Designing an antibody Fv against a Cytophagales nucleotidyltransferase

The target is a nucleotidyltransferase from Cytophagales: MVQNKQEVFQLIQNHQPAIKQLGAERIGLFGSFVREEQKDGSDVDLVVEFTEGKKTYRNFMNLADYLEALLNRKVELVTWESLASFVKRNVQEEIEYVTFID

The starting Fv, with heavy (H:) and light (L:) chains each numbered sequentially: VH: EVQLVQSGAEVKKPGASVKVSCKASGYSFRAKVFHWVRQAPGQGLEWIGGIFPSISSTIYRRKFQGRVTMTADTSTSTVYMELSSLRSEDTAVYYCARDDDNIILYWGQGTLVTVSS VL: DVQVTQSPSSLSASVGDRVTITCRSSQSLTDEDGMTYLSWYLHKPGKAPQLLIYEASIRASGVPDRFSGSGSGTDFTLTISSLQPEDFATYYCMQNRDDPYTFGQGTKVEIK

Predicted structure:
Amino acid sequence: MVQNKQEVFQLIQNHQPAIKQLGAERIGLFGSFVREEQKDGSDVDLVVEFTEGKKTYRNFMNLADYLEALLNRKVELVTWESLASFVKRNVQEEIEYVTFID
Amino acid sequence: EVQLVQSGAEVKKPGASVKVSCKASGYSFRAKVFHWVRQAPGQGLEWIGGIFPSISSTIYRRKFQGRVTMTADTSTSTVYMELSSLRSEDTAVYYCARDDDNIILYWGQGTLVTVSS
Amino acid sequence: DVQVTQSPSSLSASVGDRVTITCRSSQSLTDEDGMTYLSWYLHKPGKAPQLLIYEASIRASGVPDRFSGSGSGTDFTLTISSLQPEDFATYYCMQNRDDPYTFGQGTKVEIK
Repeated sequence: MVQNKQEVFQLIQNHQPAIKQLGAERIGLFGSFVREEQKDGSDVDLVVEFTEGKKTYRNFMNLADYLEALLNRKVELVTWESLASFVKRNVQEEIEYVTFID
Repeated sequence: EVQLVQSGAEVKKPGASVKVSCKASGYSFRAKVFHWVRQAPGQGLEWIGGIFPSISSTIYRRKFQGRVTMTADTSTSTVYMELSSLRSEDTAVYYCARDDDNIILYWGQGTLVTVSS
Repeated sequence: DVQVTQSPSSLSASVGDRVTITCRSSQSLTDEDGMTYLSWYLHKPGKAPQLLIYEASIRASGVPDRFSGSGSGTDFTLTISSLQPEDFATYYCMQNRDDPYTFGQGTKVEIK
């Protein structure tokens, strides 16, 4: 079970081949973990940006399940287009993207 | 299957407050935006504001700023709208609605709030 | 704020008639990627609003194919190709490109 932002980033980065296989181009962290305000019951809030043509219901659901298993916490997975304008603004102000290594 | 069930009708006097609840069921994703929309008698639909419970982010239409508060209880999958300093023109049916992928698709049954002196 | 204005405010029609309702926005509702932030709702007394069309032209699941939407930018149209008795209602356009979200004033469709 991840305890902080750095553990979230490290696990996602270390498993980037599987995450990319599920169609993700980028993963960003927001919410309590990015603000370092997380508690024992906190969800992990993530934005996924899919590679062109890879945004499917199956990829989205499989990625959410994969990330929950990987992080051993509840994951709230969203896309930018799923968010209302006021939410996009608030998330954009705090989001931090995982650095994928080639 | 998403269902939104709202609390029952309310009768209030001017100056009072009202708090309407909206319980979501059939919910498969946690990060959804909820909106409140009202319709006064003989009037059209009016957006009041919205809440994103995941980060407790809210937005209110300017005319309601200072009188409306939207909250959420994720443990019960319930959102609330509280409107204070009620006036007769606040008499309306109040709807909660759920935003799926930036599409307002699911609506509660509505709650009639009557403000009479 | 973005204003959306409907025309007409009301109309009467017979079963089987073609009905057209227009919605005009004070600002473009179409972004640089071609996404259009306009929806159409049906609302009957005592019922919750019902989504008909989103993204200007995409019919919501379960909505009969007699309902269609078109338009981009600032000018939009809802068409009912063959009016049915259950289509007596008030129709609203709504923009969600930017907050506050705004509805048109409504078009009441009465069936003769």

Every structure and every effect on binding here is a computational prediction, not a measurement.

1. H:A31 makes a backbone hydrogen bond with target E76, while L:D99 hydrogen-bonds to target S85 and forms a salt bridge with R89. How does H:A31G + L:D99T affect recognition? Predicted recognition suffers badly, so the start remains the current lead. No reliable binding arrangement emerges, and neither swap can be blamed alone.

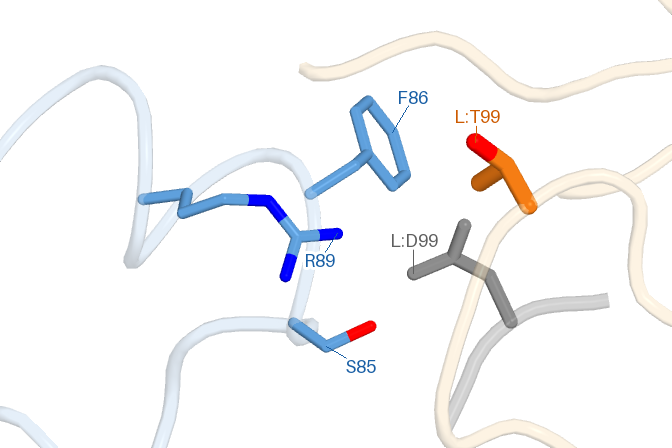
L:D99T beside target S85, F86 and R89, with the old side chain gray, the new one orange and target residues blue. Here and below, any dashes link polar atoms that lie close in one sampled model; only those that persist from model to model count as bonds in the text.

2. H:D101 rests against target S82. Is there any binding penalty from H:D101A? Yes, a predicted penalty. Alanine still meets S82, and contacts appear elsewhere with target S85 and F86, so the contacts do not explain the loss.

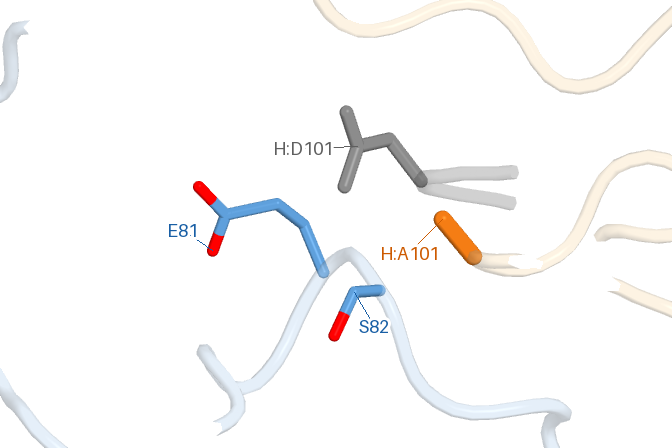
H:D101A beside target E81 and S82.

3. H:G50 just grazes target F86. Would H:G50V be preferred over the current lead? No, the lead is predicted to bind far better. The design finds no dependable placement, perhaps because a branched side chain needs room that glycine leaves free.

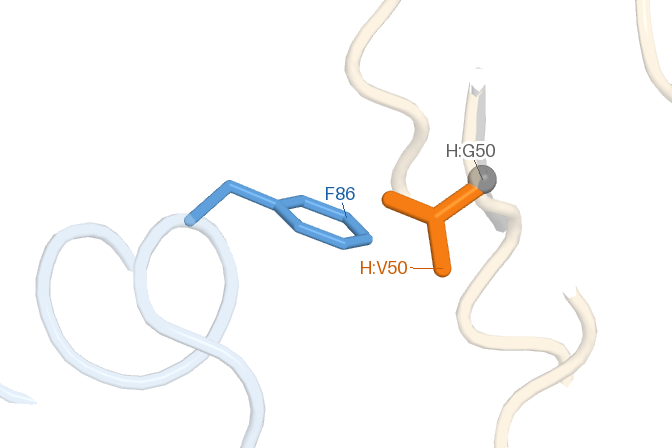
H:G50V, overlaid on the earlier design's pose, beside target F86.

4. Suppose we need a binder at least as good as the current lead. Does L:D99G, removing the side chain that engages target S85 and R89, clear that bar? No, its modelled binding falls short. Glycine only brushes S85 and cannot form the salt bridge, which suggests that the charge pair matters.

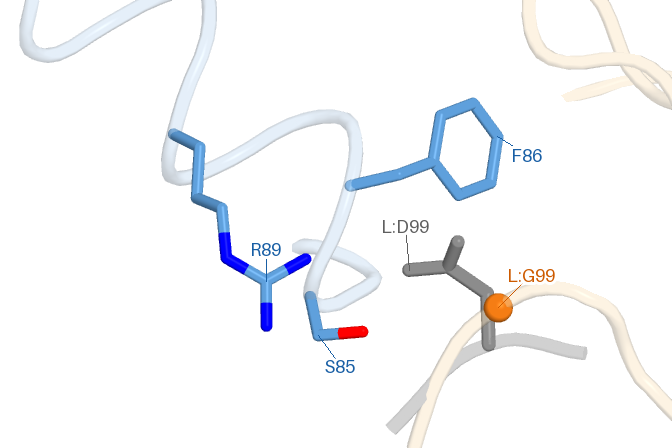
L:D99G beside target S85, F86 and R89.

5. H:V33, in the first heavy-chain binding loop, lies against target F86. Would H:V33T be expected to raise or lower binding? Raise it, most likely, and this design becomes the current lead. Threonine keeps F86 and adds target A84. Elsewhere, H:N102 reaches target L83, and L:Y101 hydrogen-bonds to the backbone of target S85. A similarly sized but more polar side chain may let this stretch settle closer.

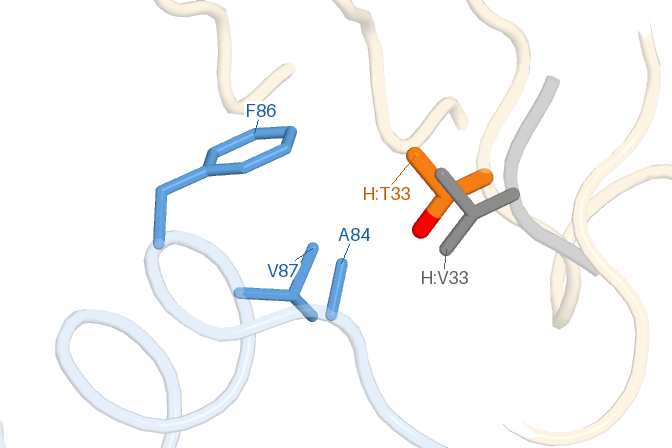
H:V33T beside target A84, F86 and V87.

6. H:R30 now forms salt bridges with target D43 and D45, and H:F52 sits on target L83 and V87. What does H:R30T + H:F52W do to recognition? Computed recognition drops sharply. Tryptophan keeps those neighbours and adds target F30, but H:I55 loses F30, H:T33 loses target A84, and H:T30 finds no lasting partner. Lost charge pairing, crowding by the larger ring, or both could be responsible.

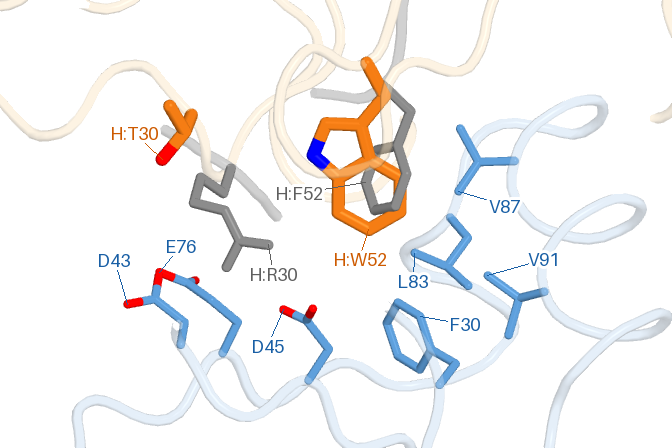
H:R30T + H:F52W among target F30, D43, D45, L83 and V87.

7. H:S57 hydrogen-bonds to target N90, and H:D101 touches target S82. Does H:S57G + H:D101Y carry a penalty? Yes, a large one is predicted. Glycine only skims target F86 and N90, while tyrosine keeps S82 and reaches target F60. H:F52 gains target F30 and F86 as H:I55 loses F30. The new aromatic contacts seemingly fail to repay what is given up.

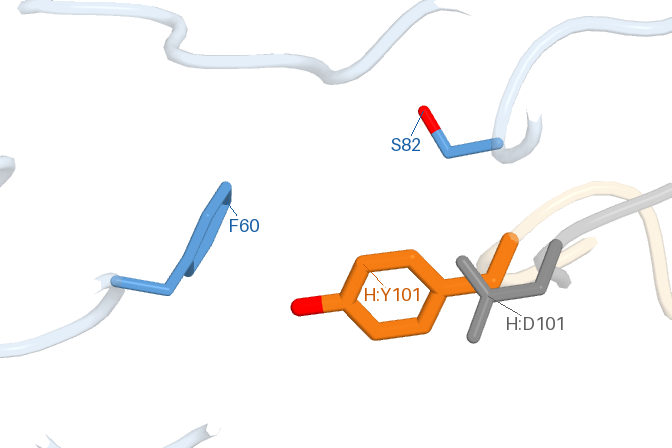
H:D101Y beside target F60 and S82.

8. Return to L:D99, the partner of target S85 and R89. Would we choose L:D99Y over the current lead? No, the lead is expected to bind better. Tyrosine hydrogen-bonds to the S85 backbone and leans on target F86, but the salt bridge goes, along with heavy-chain contacts to target S82, L83 and A84. A ring appears a poor substitute for the charge.

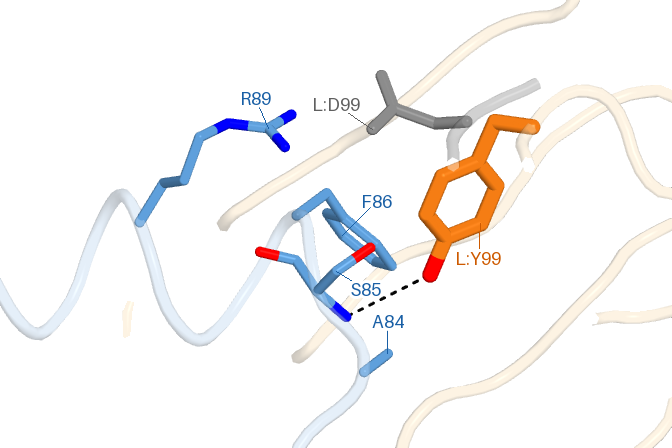
L:D99Y beside target A84, S85, F86 and R89.

9. H:I59 presses on target F86, and L:D99 holds target S85 and R89. Does H:I59V + L:D99W at least match the current lead? No, it is predicted to fall short. Valine keeps F86 and tryptophan meets S85 and F86, while H:N102 loses target L83. The missing salt bridge is again a plausible cause, though the shorter valine may contribute.

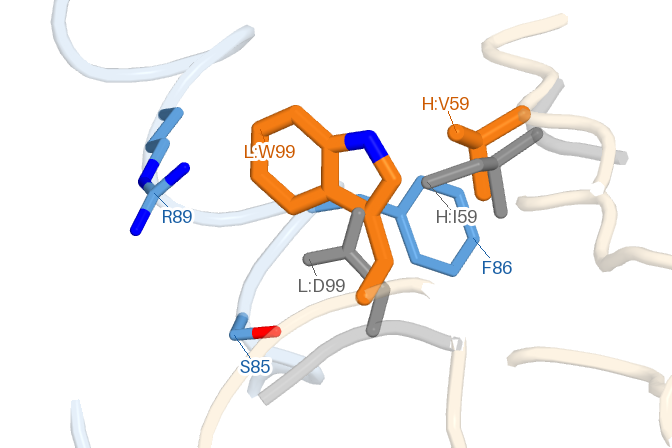
H:I59V + L:D99W beside target S85, F86 and R89.

10. H:A31 sits against target E76. Should H:A31K raise or lower binding? Lower it, according to the prediction. Lysine still touches E76 but forms no salt bridge, so a nearby opposite charge guarantees nothing. The contacts leave the decline itself unexplained.

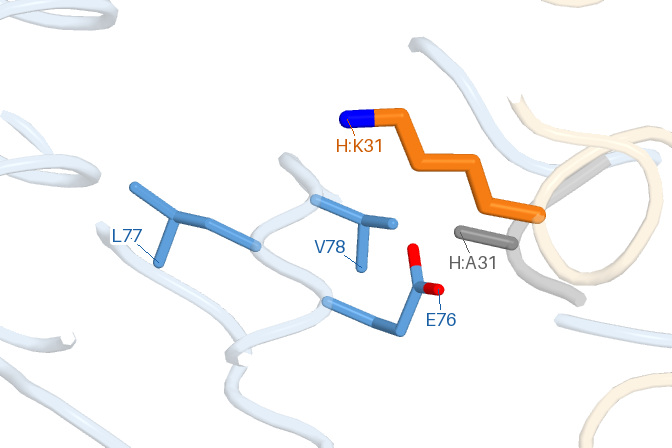
H:A31K beside target E76, L77 and V78.

11. H:S56 has no consistent target partner, while H:S57 touches and hydrogen-bonds to target N90. How does recognition respond to H:S56D + H:S57A? Predicted recognition improves, and both swaps join H:V33T in the current lead. Alanine gives up the hydrogen bond but nestles against target F86 and N90, and aspartate stays unengaged. A small nonpolar group may suit this spot, although neither swap is tested alone.

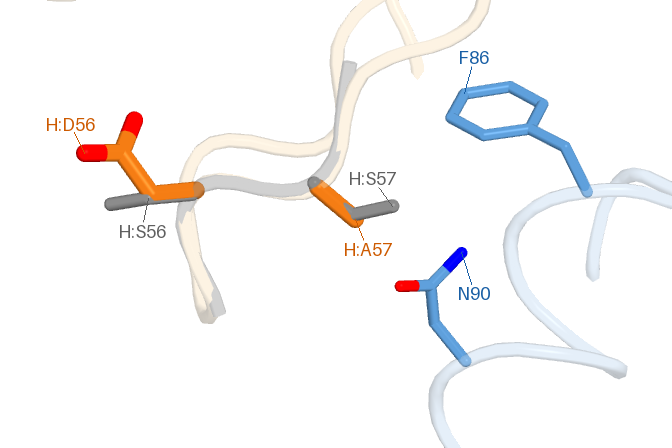
H:S56D + H:S57A with target F86 and N90.

12. H:S54 hydrogen-bonds to target D45, and L:I58 makes no stable target contact. Any penalty from H:S54A + L:I58N? None; the prediction is a bonus, and the current lead takes on both swaps. Alanine only grazes D45, and asparagine finds no steady partner. The hydrogen bond seems dispensable, but the contacts do not account for the gain.

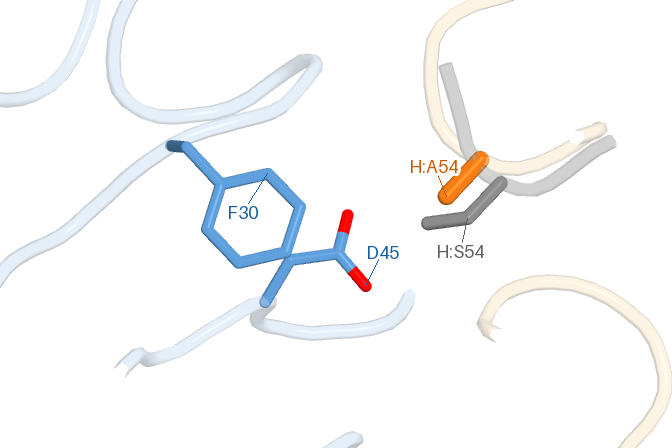
H:S54A beside target F30 and D45.

13. H:G50 lightly touches target F86, and L:D99 still pairs with target S85 and R89. Is H:G50E + L:D99N preferable for engaging the target? No, the current lead has far better predicted binding. The design has no trustworthy bound arrangement. Added bulk at H:50 and lost charge at L:99 both echo earlier setbacks, so either may contribute.

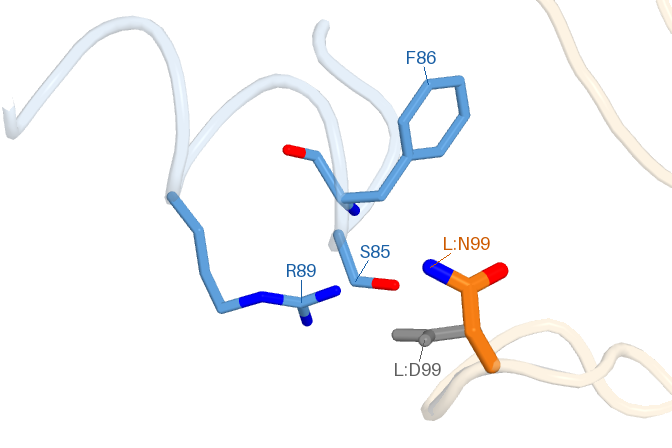
L:D99N, overlaid on the earlier design's pose, beside target S85, F86 and R89.

14. H:T33 contacts target A84 and F86, and H:I59 also meets F86. Does H:T33I + H:I59P reach the bar set by the current lead? No, its computed binding falls far below. Both keep their contacts, isoleucine adds target V87, and L:D98 hydrogen-bonds to target S85. However, H:F52 and H:N102 lose target L83, and H:N102 loses its backbone bond to target S82. Isoleucine's bulk or proline's constrained backbone may shift the fit.

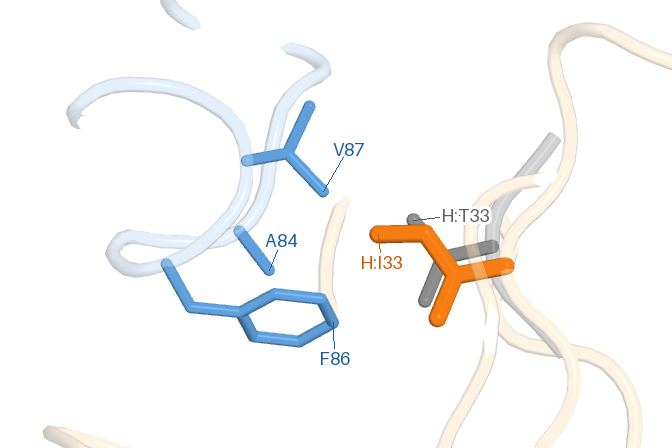
H:T33I beside target A84, F86 and V87.

15. H:Y27 has only glancing contact with target K74, as H:G50 does with target F86. Would H:Y27V + H:G50L be expected to raise or lower binding? Lower it greatly, most likely. Valine still skims K74, leucine presses on F86, and L:D98 gains a salt bridge to target R89. Yet H:T33 and H:A57 lose F86, and L:D99 loses its hydrogen bond to target S85. Leucine may push F86 away from its other partners, though H:Y27V could also matter.

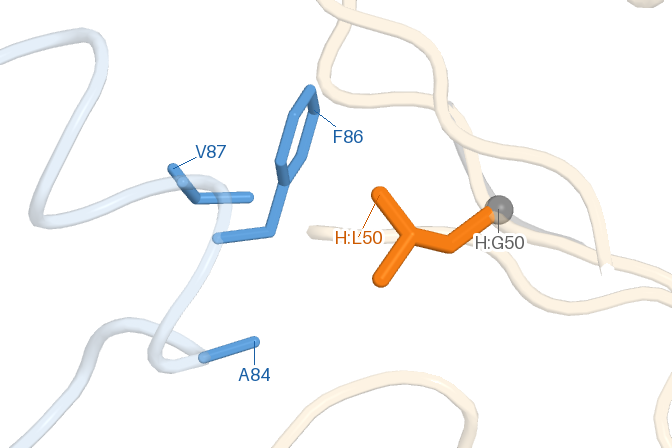
H:G50L beside target A84, F86 and V87.

The best overall is design 12, which carries H:V33T + H:S54A + H:S56D + H:S57A + L:I58N and is predicted to bind far better than the start: VH: EVQLVQSGAEVKKPGASVKVSCKASGYSFRAKTFHWVRQAPGQGLEWIGGIFPAIDATIYRRKFQGRVTMTADTSTSTVYMELSSLRSEDTAVYYCARDDDNIILYWGQGTLVTVSS VL: DVQVTQSPSSLSASVGDRVTITCRSSQSLTDEDGMTYLSWYLHKPGKAPQLLIYEASNRASGVPDRFSGSGSGTDFTLTISSLQPEDFATYYCMQNRDDPYTFGQGTKVEIK

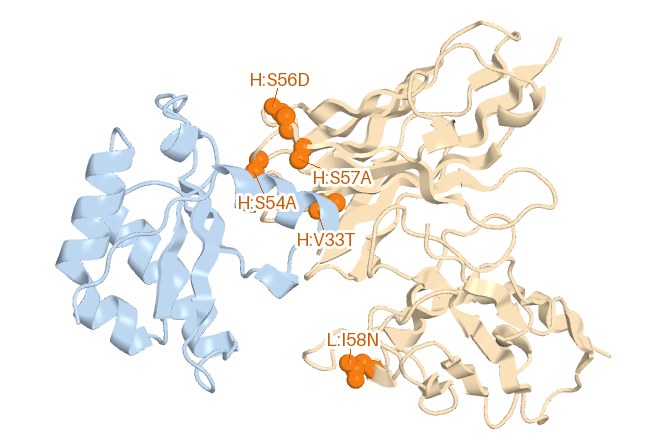
The final complex, with the target pale blue, the binder pale orange and side chains that differ from the start as orange spheres.

So what does this target want from a binder? The predictions favor a close fit along target S82 to N90, centred on F86. That ring is met by a compact threonine at H:33, alanine at H:57 and isoleucine at H:59, with glycine at H:50 apparently leaving it room. Hydrophobic H:F52 covers target L83 and V87, and H:I55 meets target F30 and N90.

Around this core, they favor an acid at L:99 for target S85 and R89, and probably arginine at H:30 for target D43 and D45. Hydrogen bonds join H:S28 to target E76, H:N102 to the backbone of target S82, and L:Y101 to that of target S85. H:A31 and H:D101 are best kept.

The predictions argue against filling H:50 or neutralising L:99 and, less certainly because those swaps come in pairs, against enlarging H:33 or H:52 or placing proline at H:59. Small changes that preserve the surrounding fit fare better here than large side chains that add contacts of their own.